Mutating a minibinder against an ImmA/IrrE family metallo-endopeptidase

The target is an ImmA/IrrE family metallo-endopeptidase from Microbacteriaceae.

Target sequence: MLELLRLASERGVTVHACHLPGDMLGCYEPGAERIWFDLRLTPHERRSVIAHELGHHHYGHRESTPRNERLANRYAARLLIDPEEYAQAERLYSEAEAIADELRVTVKIIESYRTLCLGPESMLRSA

Starting binder sequence: NSIPYIVFDADKLLKNSEDLENAIEVFAEVFEELSNLEEMKGIVITGVAKSILEFIDHVKEYFKDDPEQLKKLEEYKKYVKEKLAQ

Computed backbone of the complex, before any changes:
């Protein structure tokens, strides 16, 4: 988490913790340059959500479209996952859940890494 | 130039002990990560500690008629200040 907070600070993005409405895990507030994350997140979820919202900042997203979500997920997966550490974890475990626990991310980030960074959609064009 | 920190938003806090406990757990996680990084320890701890101390002070207004909860809030402030002194 600390390196993500450092990155946000370097980019002029503030990170806010609160009780978000409903089942919202996080959001990015364009124009204000603010990331919000839910207080109820686990440590793995906090890392993953903050990285995802930094993806929205990186691309300058102003809307949550399916494409923008995929780009933010790919950004988060590239930020959080070292390819060598992933390769080592994959040699030990086949299941995404076990790899996610090993790499201290969510299963969603592992699935995003597999599909958007290693798989056919690795050719996904930025905005 | 910028110090890593988290803003704890008391205005969006539900008036319950779970949100307070979750906020302290976030602080504790950041503090534990900092204790393993000697070169950045003082700067980052100060930024996060200021935010959580401000949050605790705001939360006291919501619990001013609850002496037991106010006592817990002072214990959390003491914990944060003791970590700052390390």
């Amino acid at each position: 988490m600390l390196e993500l907070l450092r990155l946000a600070s370097e980019r002029g993005v503030t990170v806010h913790a609160c009780h978000l409405p409903g089942d919202m895990l996080g959001c990015y507030e364009p124009g204000a340059e603010r990331i919000w994350f839910d207080l109820r997140l686990t440590p793995h979820e906090r890392r993953s959500v903050i990285a995802h919202e930094l993806g929205h900042h990186h691309y300058g997203h102003r809307e949550s479209t399916p494409r923008n979500e995929r780009l933010a997920n790919r950004y988060a997966a590239r930020l959080l996952i070292d390819p060598e550490e992933y390769a080592q974890a994959e040699r030990l475990y086949s299941e995404a859940e076990a790899i996610a626990d090993e790499l201290r991310v969510t299963v969603k980030i592992i699935e995003s890494y597999r599909t958007l960074c290693l798989g056919p959609e690795s050719m996904l064009r930025s905005a | 130039n910028s110090i890593p920190y988290i803003v704890f938003d008391a205005d969006k806090l539900l008036k319950n002990s779970e949100d307070l406990e979750n906020a302290i757990e976030v602080f504790a996680e950041v503090f534990e990560e900092l204790s393993n990084l000697e070169e950045m320890k003082g700067i980052v701890i100060t930024g996060v500690a200021k935010s959580i101390l401000e949050f605790i002070d705001h939360v006291k207004e919501y619990f001013k008629d609850d002496p037991e909860q106010l006592k817990k809030l002072e214990e959390y402030k003491k914990y944060v200040k003791e970590k700052l002194a390390q």

All structures and outcomes below come from a structural model and remain predictions, untested by experiment.

The first mutant, F8V/E29K, shrinks an aromatic residue in the binder's first strand and reverses a charge in its second helix. The starting design has no reliable placement on the target, so neither old residue has known partners. The mutant ranks worse and also lacks a dependable pose, leaving no contacts to explain the decline.

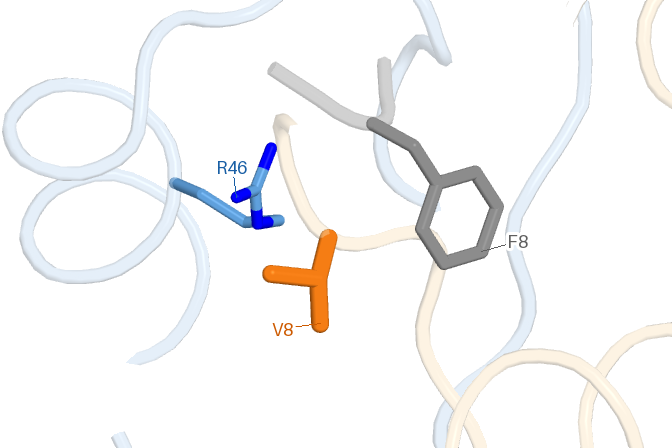
F8V near target Arg46, with the old binder overlaid on the new pose, the old side chain gray, the new one orange and target residues blue. Each close-up shows one of several predicted models, with close polar atoms joined by dashes; the text counts only contacts that most of the models share.

F8Y/N22H/E33K adds a hydroxyl to binder Phe8 and replaces Asn22 and Glu33 in the second helix, all without assignable contacts. It underperforms the starting design in silico. Its position on the target is still uncertain.

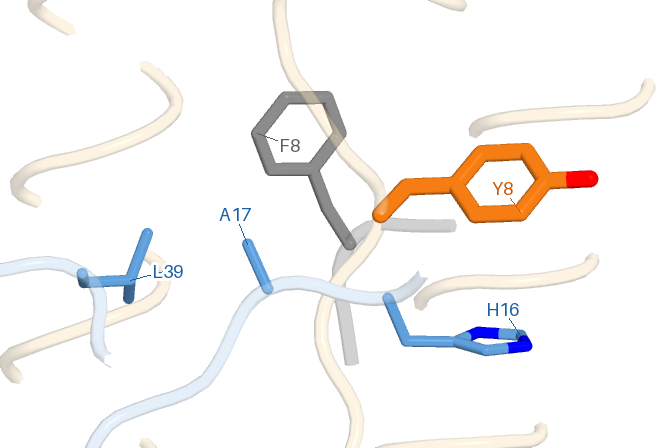
F8Y with target His16, Ala17 and Leu39.

L14S/N22V/V26D makes binder Leu14, in the first helix, and Val26, in the second, polar, while making Asn22 nonpolar. Again the old partners are unknown. The combination is predicted to be damaging, and no trustworthy interface emerges to show why.

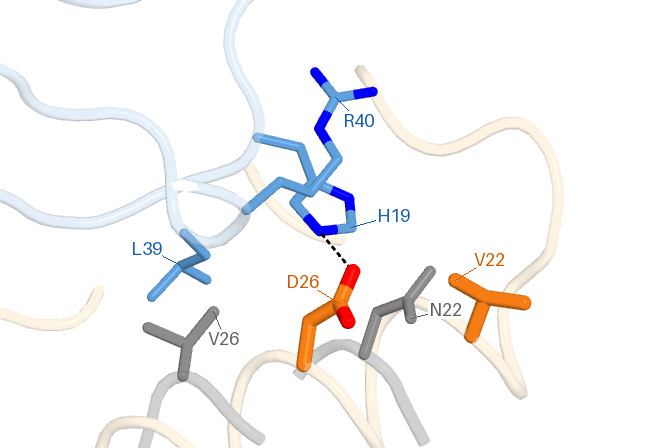
V26D and N22V near target His19, Leu39 and Arg40, with the old binder overlaid on the new pose.

V7S exchanges binder Val7, a strand residue with no established partner, for a small polar one. The mutation is predicted to be tolerated, ranking about level with the starting design. The pose remains unresolved, and valine is retained.

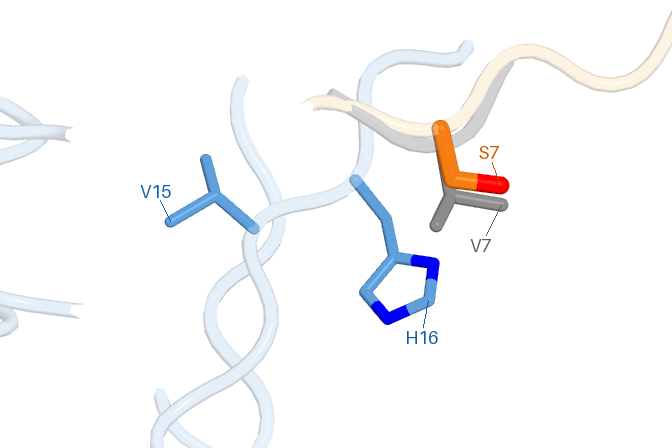
V7S with target Val15 and His16.

K12T/L34A/Q69E alters binder Lys12 in the first helix, Leu34 in a loop and Gln69 in the fifth helix, none with defined contacts. This mutant far outperforms the starting design in silico and becomes the best design so far. The binder now adopts a credible pose, in which Thr12 grazes target Cys18 and His19, Ala34 brushes target Leu2, and Glu69 makes no lasting contact. Such light contacts hardly explain the gain. Shorter side chains may let the surfaces meet, but no mutation can be credited individually.

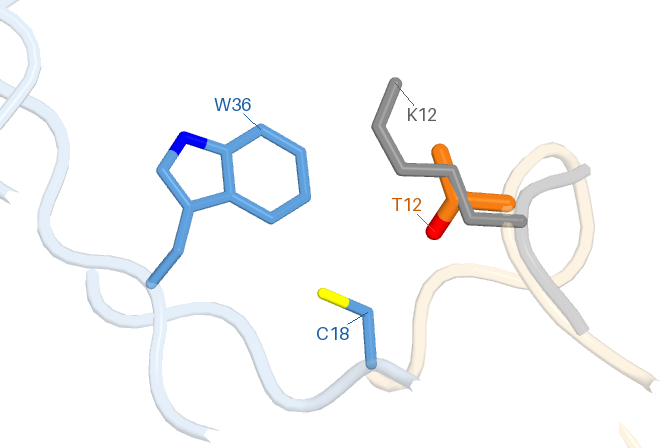
K12T with target Cys18 and Trp36.

In F8Y/L13V/N22Q, the binder residues replaced are Phe8, which rests on target Ala17, Leu13, which has no persistent partner, and Asn22, which lies against target Leu39. The mutant ranks worse than the best design so far. Tyr8 still meets Ala17, Val13 reaches Leu39, and Gln22 touches both Leu39 and target Arg40, while binder Ile6 loses target Met1. Added contacts evidently need not improve a design, and the cause of the decline is unclear.

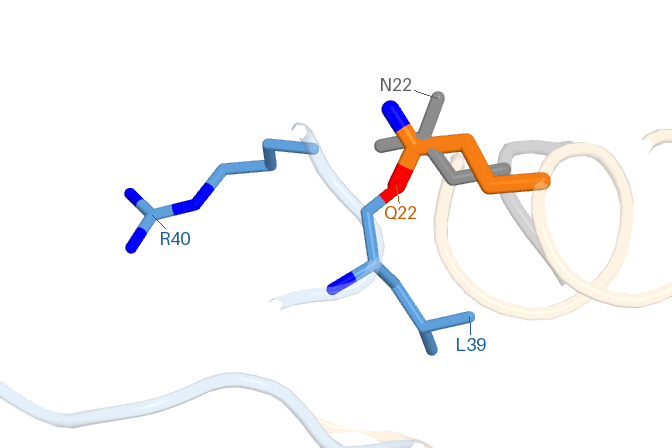
N22Q with target Leu39 and Arg40.

N22I puts a hydrophobic side chain where binder Asn22 meets target Leu39. It underperforms in silico. Ile22 keeps that contact, but the interface shifts: binder residues gain contacts with target Thr14, Cys18 and Leu39, while Ile6 and Glu29 lose target Met1 and Val26 loses target Phe37. Isoleucine branches close to the backbone and may fit this helical site awkwardly.

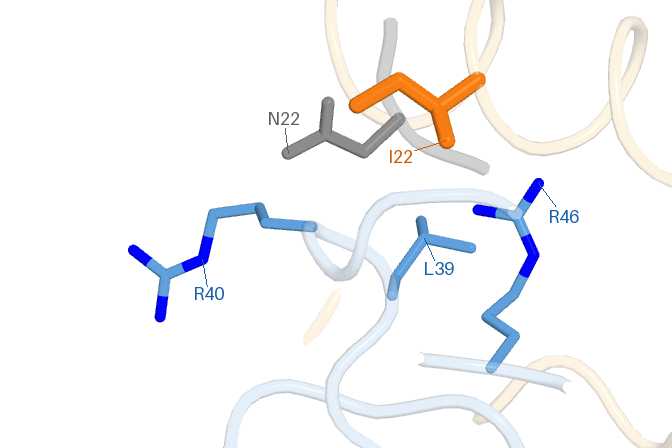
N22I with target Leu39, Arg40 and Arg46.

N1Y/D9I/N22Q changes binder Asn1, which skims target Ser9, Asn22 beside target Leu39, and Asp9, which contacts target Trp36 and forms a backbone hydrogen bond with target Ala17. The result is predicted to be severely damaging. The model can no longer place the binder reliably. Isoleucine could make the same backbone bond, so any harm at position 9 would probably arise from side-chain fit, though the other mutations may be responsible.

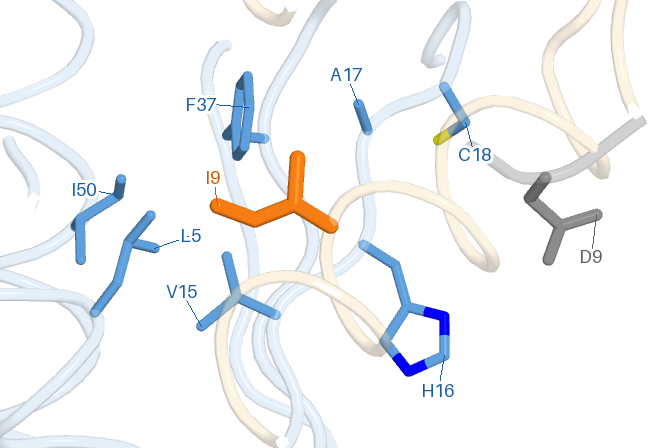
D9I overlaid on the earlier design's pose, with target residues including Val15, His16, Ala17 and Cys18.

P4V/Y5W modifies the binder's opening loop, where Pro4 nestles against target Leu2, Leu5 and Arg6, and Tyr5 lightly touches target Leu5 and Val15. The pair ranks worse. Val4 retains the leucines but loses Arg6, Trp5 only grazes Val15, and binder Ser2 parts from target Glu10. Proline's ring restrains the backbone, so its removal may loosen the loop, although the tryptophan could also contribute.

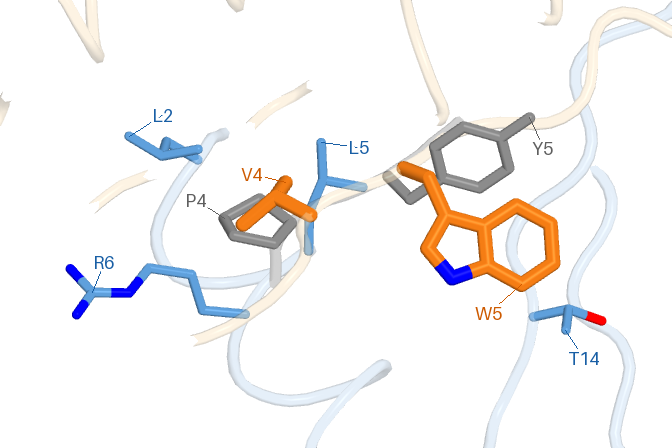
P4V and Y5W with target Leu2, Leu5, Arg6 and Thr14.

L13F/A34F introduces aromatic rings at binder Leu13, which has no regular target contact, and Ala34, which just reaches target Leu2. In silico, this mutant underperforms by a wide margin. Phe13 meets target His19 and Phe34 lies against target Leu2 and Leu5, but binder Ile6 and Glu29 lose target Met1, and Glu33 loses its packing with Leu2. The added bulk may displace the binder from the start of the target chain.

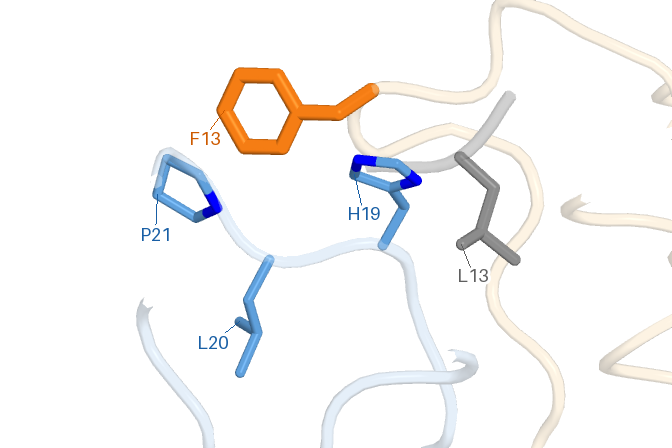
L13F with target His19, Leu20 and Pro21, the old binder overlaid on the new pose.

I6Y/E29M/E33R replaces three well-connected binder residues. Ile6 sits against target Met1, Leu5 and Phe37. Glu29 touches Met1 and forms a salt bridge with target Arg46, and Glu33 hydrogen-bonds to the backbone of target Met1 and Leu2. The mutant ranks far worse, and its pose becomes indeterminate. Methionine cannot form the salt bridge, arginine cannot accept hydrogen bonds as a carboxylate does, and tyrosine may crowd the hydrophobic patch. Any of these could account for the loss.

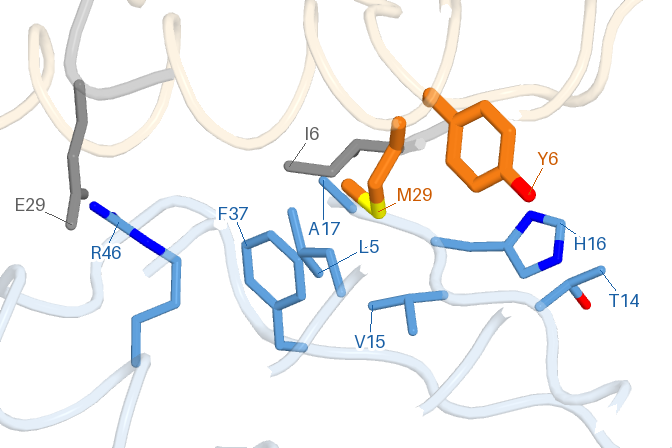
I6Y and E29M with target residues including Leu5, Val15, Phe37 and Arg46.

P4W changes only binder Pro4, the loop residue against target Leu2, Leu5 and Arg6. It is predicted to be strongly damaging. Trp4 touches the same residues, while binder Phe8 gains target Leu39 and Ser2 loses target Glu10. These contacts say little about so large a drop. Together with the valine mutant, the result suggests that proline's compact, rigid shape matters here.

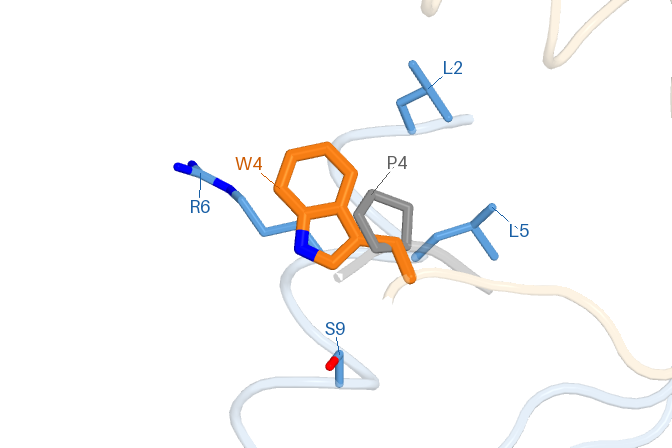
P4W with target Leu2, Leu5, Arg6 and Ser9.

N22L places leucine at binder Asn22, next to target Leu39. The mutation is predicted to be advantageous and is carried into the best design so far. Leu22 contacts both Leu39 and target Arg40, although binder Ile6 loses target Met1 and Val26 loses target Phe37. Leucine branches farther from the backbone than isoleucine and suits a helix better. Unlike glutamine, which also reached Arg40, it is wholly nonpolar, so shape and hydrophobicity probably act together.

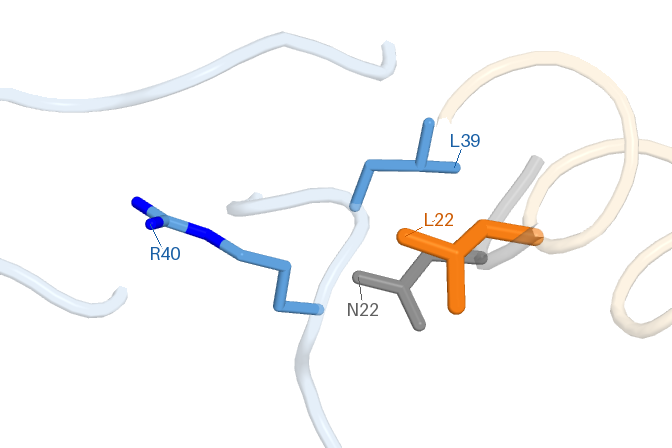
N22L with target Leu39 and Arg40.

I3S/L22F shrinks binder Ile3, whose backbone hydrogen-bonds to target Ser9, and enlarges Leu22 against target Leu39 and Arg40. The mutant ranks far worse than the leucine design. Ser3 preserves the hydrogen bond and Phe22 keeps both partners, while binder Met40 gains target Arg6 and Ser2 loses target Glu10. The ring may be too bulky or the serine too small, but the contacts do not distinguish these possibilities.

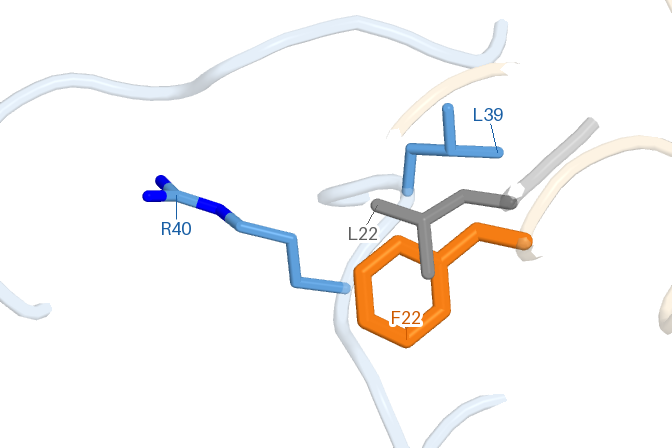
L22F with target Leu39 and Arg40.

E29D/V48S shortens binder Glu29, which pairs with target Arg46 and touches target Met1 and Pro43, and makes Val48, a loop residue without a stable target contact, polar. It greatly outperforms the leucine design in silico, and both mutations are kept. Asp29 holds the salt bridge but gives up the other contacts, and Ser48 has no steady partner. The opening loop resettles, with binder Ile3 now lying against target Ser9, Gly12 and Thr14 as Ser2 and Pro4 lose contacts. A shorter acid may hold Arg46 with less flexibility, though an indirect effect of Ser48 is also possible.

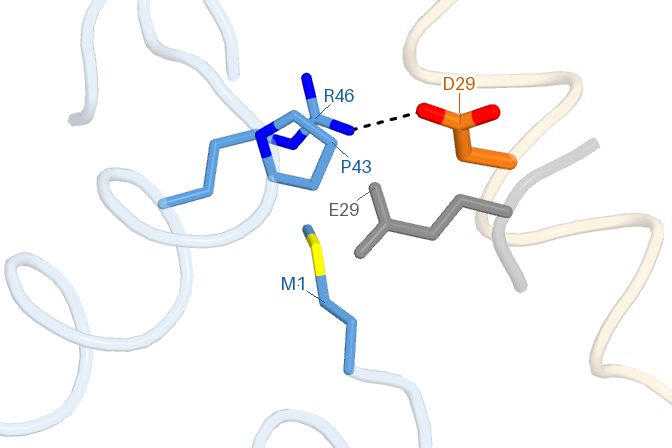
E29D with target Met1, Pro43 and Arg46.

F8Y/V26R/D29G alters binder Phe8 on target Ala17, Val26, which in this design contacts target Phe37 and Arg46, and Asp29, the partner of Arg46. The combination is predicted to be highly damaging. Tyr8 stays on Ala17, and Arg26 hydrogen-bonds to the backbone of target Leu41 but brings its positive charge close to Arg46. Gly29 makes no sustained contact. Trading a salt bridge for repulsion is a likely cause, and glycine may also weaken the helix.

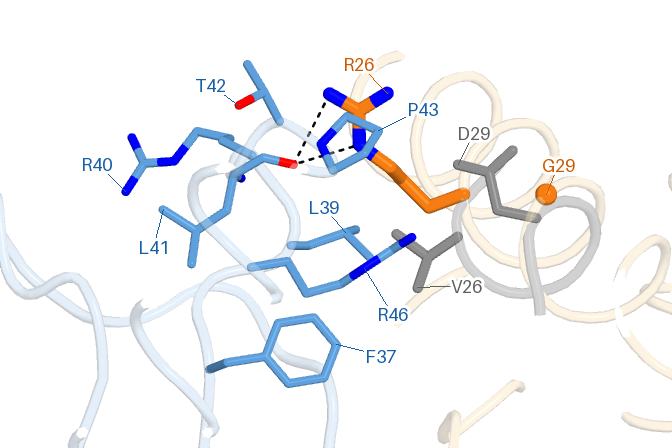
V26R and D29G with target residues including Phe37, Leu41 and Arg46.

The best design overall is therefore K12T/N22L/E29D/L34A/V48S/Q69E, which ranks far better than the starting design and has a confidently modelled interface.

Final binder sequence: NSIPYIVFDADTLLKNSEDLELAIEVFADVFEEASNLEEMKGIVITGSAKSILEFIDHVKEYFKDDPEELKKLEEYKKYVKEKLAQ

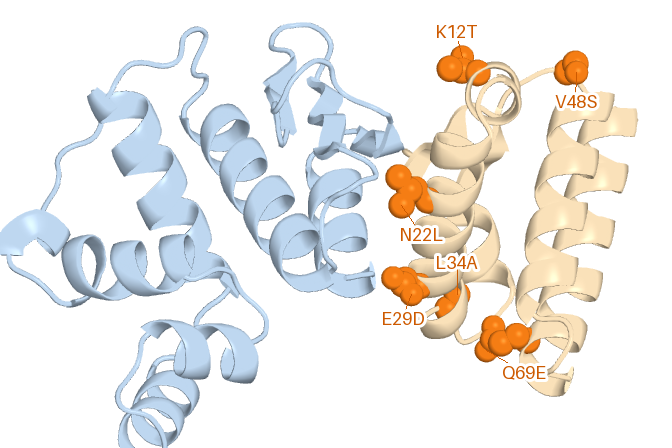
The final complex, with the target pale blue, the binder pale orange and side chains that differ from the start as orange spheres.

The predictions favor a binder that pairs a strand with the target's strand and lays a helix alongside. Binder Val7 makes backbone hydrogen bonds with target Val15 and Ala17, and Phe8 covers Ala17. Moderately sized nonpolar side chains suit the adjoining surface: binder Ile6 on target Leu5 and Phe37, Val26 on Phe37, Val30 on target Met1 and Leu5, and Ala23 and Leu22 on target Leu39. Leucine is the best-supported choice at position 22. In the opening loop, binder Ile3 and Tyr5 lie against the target's first helix, and Pro4 appears worth retaining.

Acidic binder residues supply the main polar anchors in the model. Asp29 pairs with target Arg46, Glu39 with target Arg6, Glu33 with the backbone of target Met1 and Leu2, and Asp19 with target His19. The predictions argue against tryptophan at binder position 4 and isoleucine at 22. Less certainly, because these mutations came in groups, they also disfavor aromatic bulk at binder positions 6, 13, 22 and 34, removal of the acids at 29 and 33, and positive charge near target Arg46.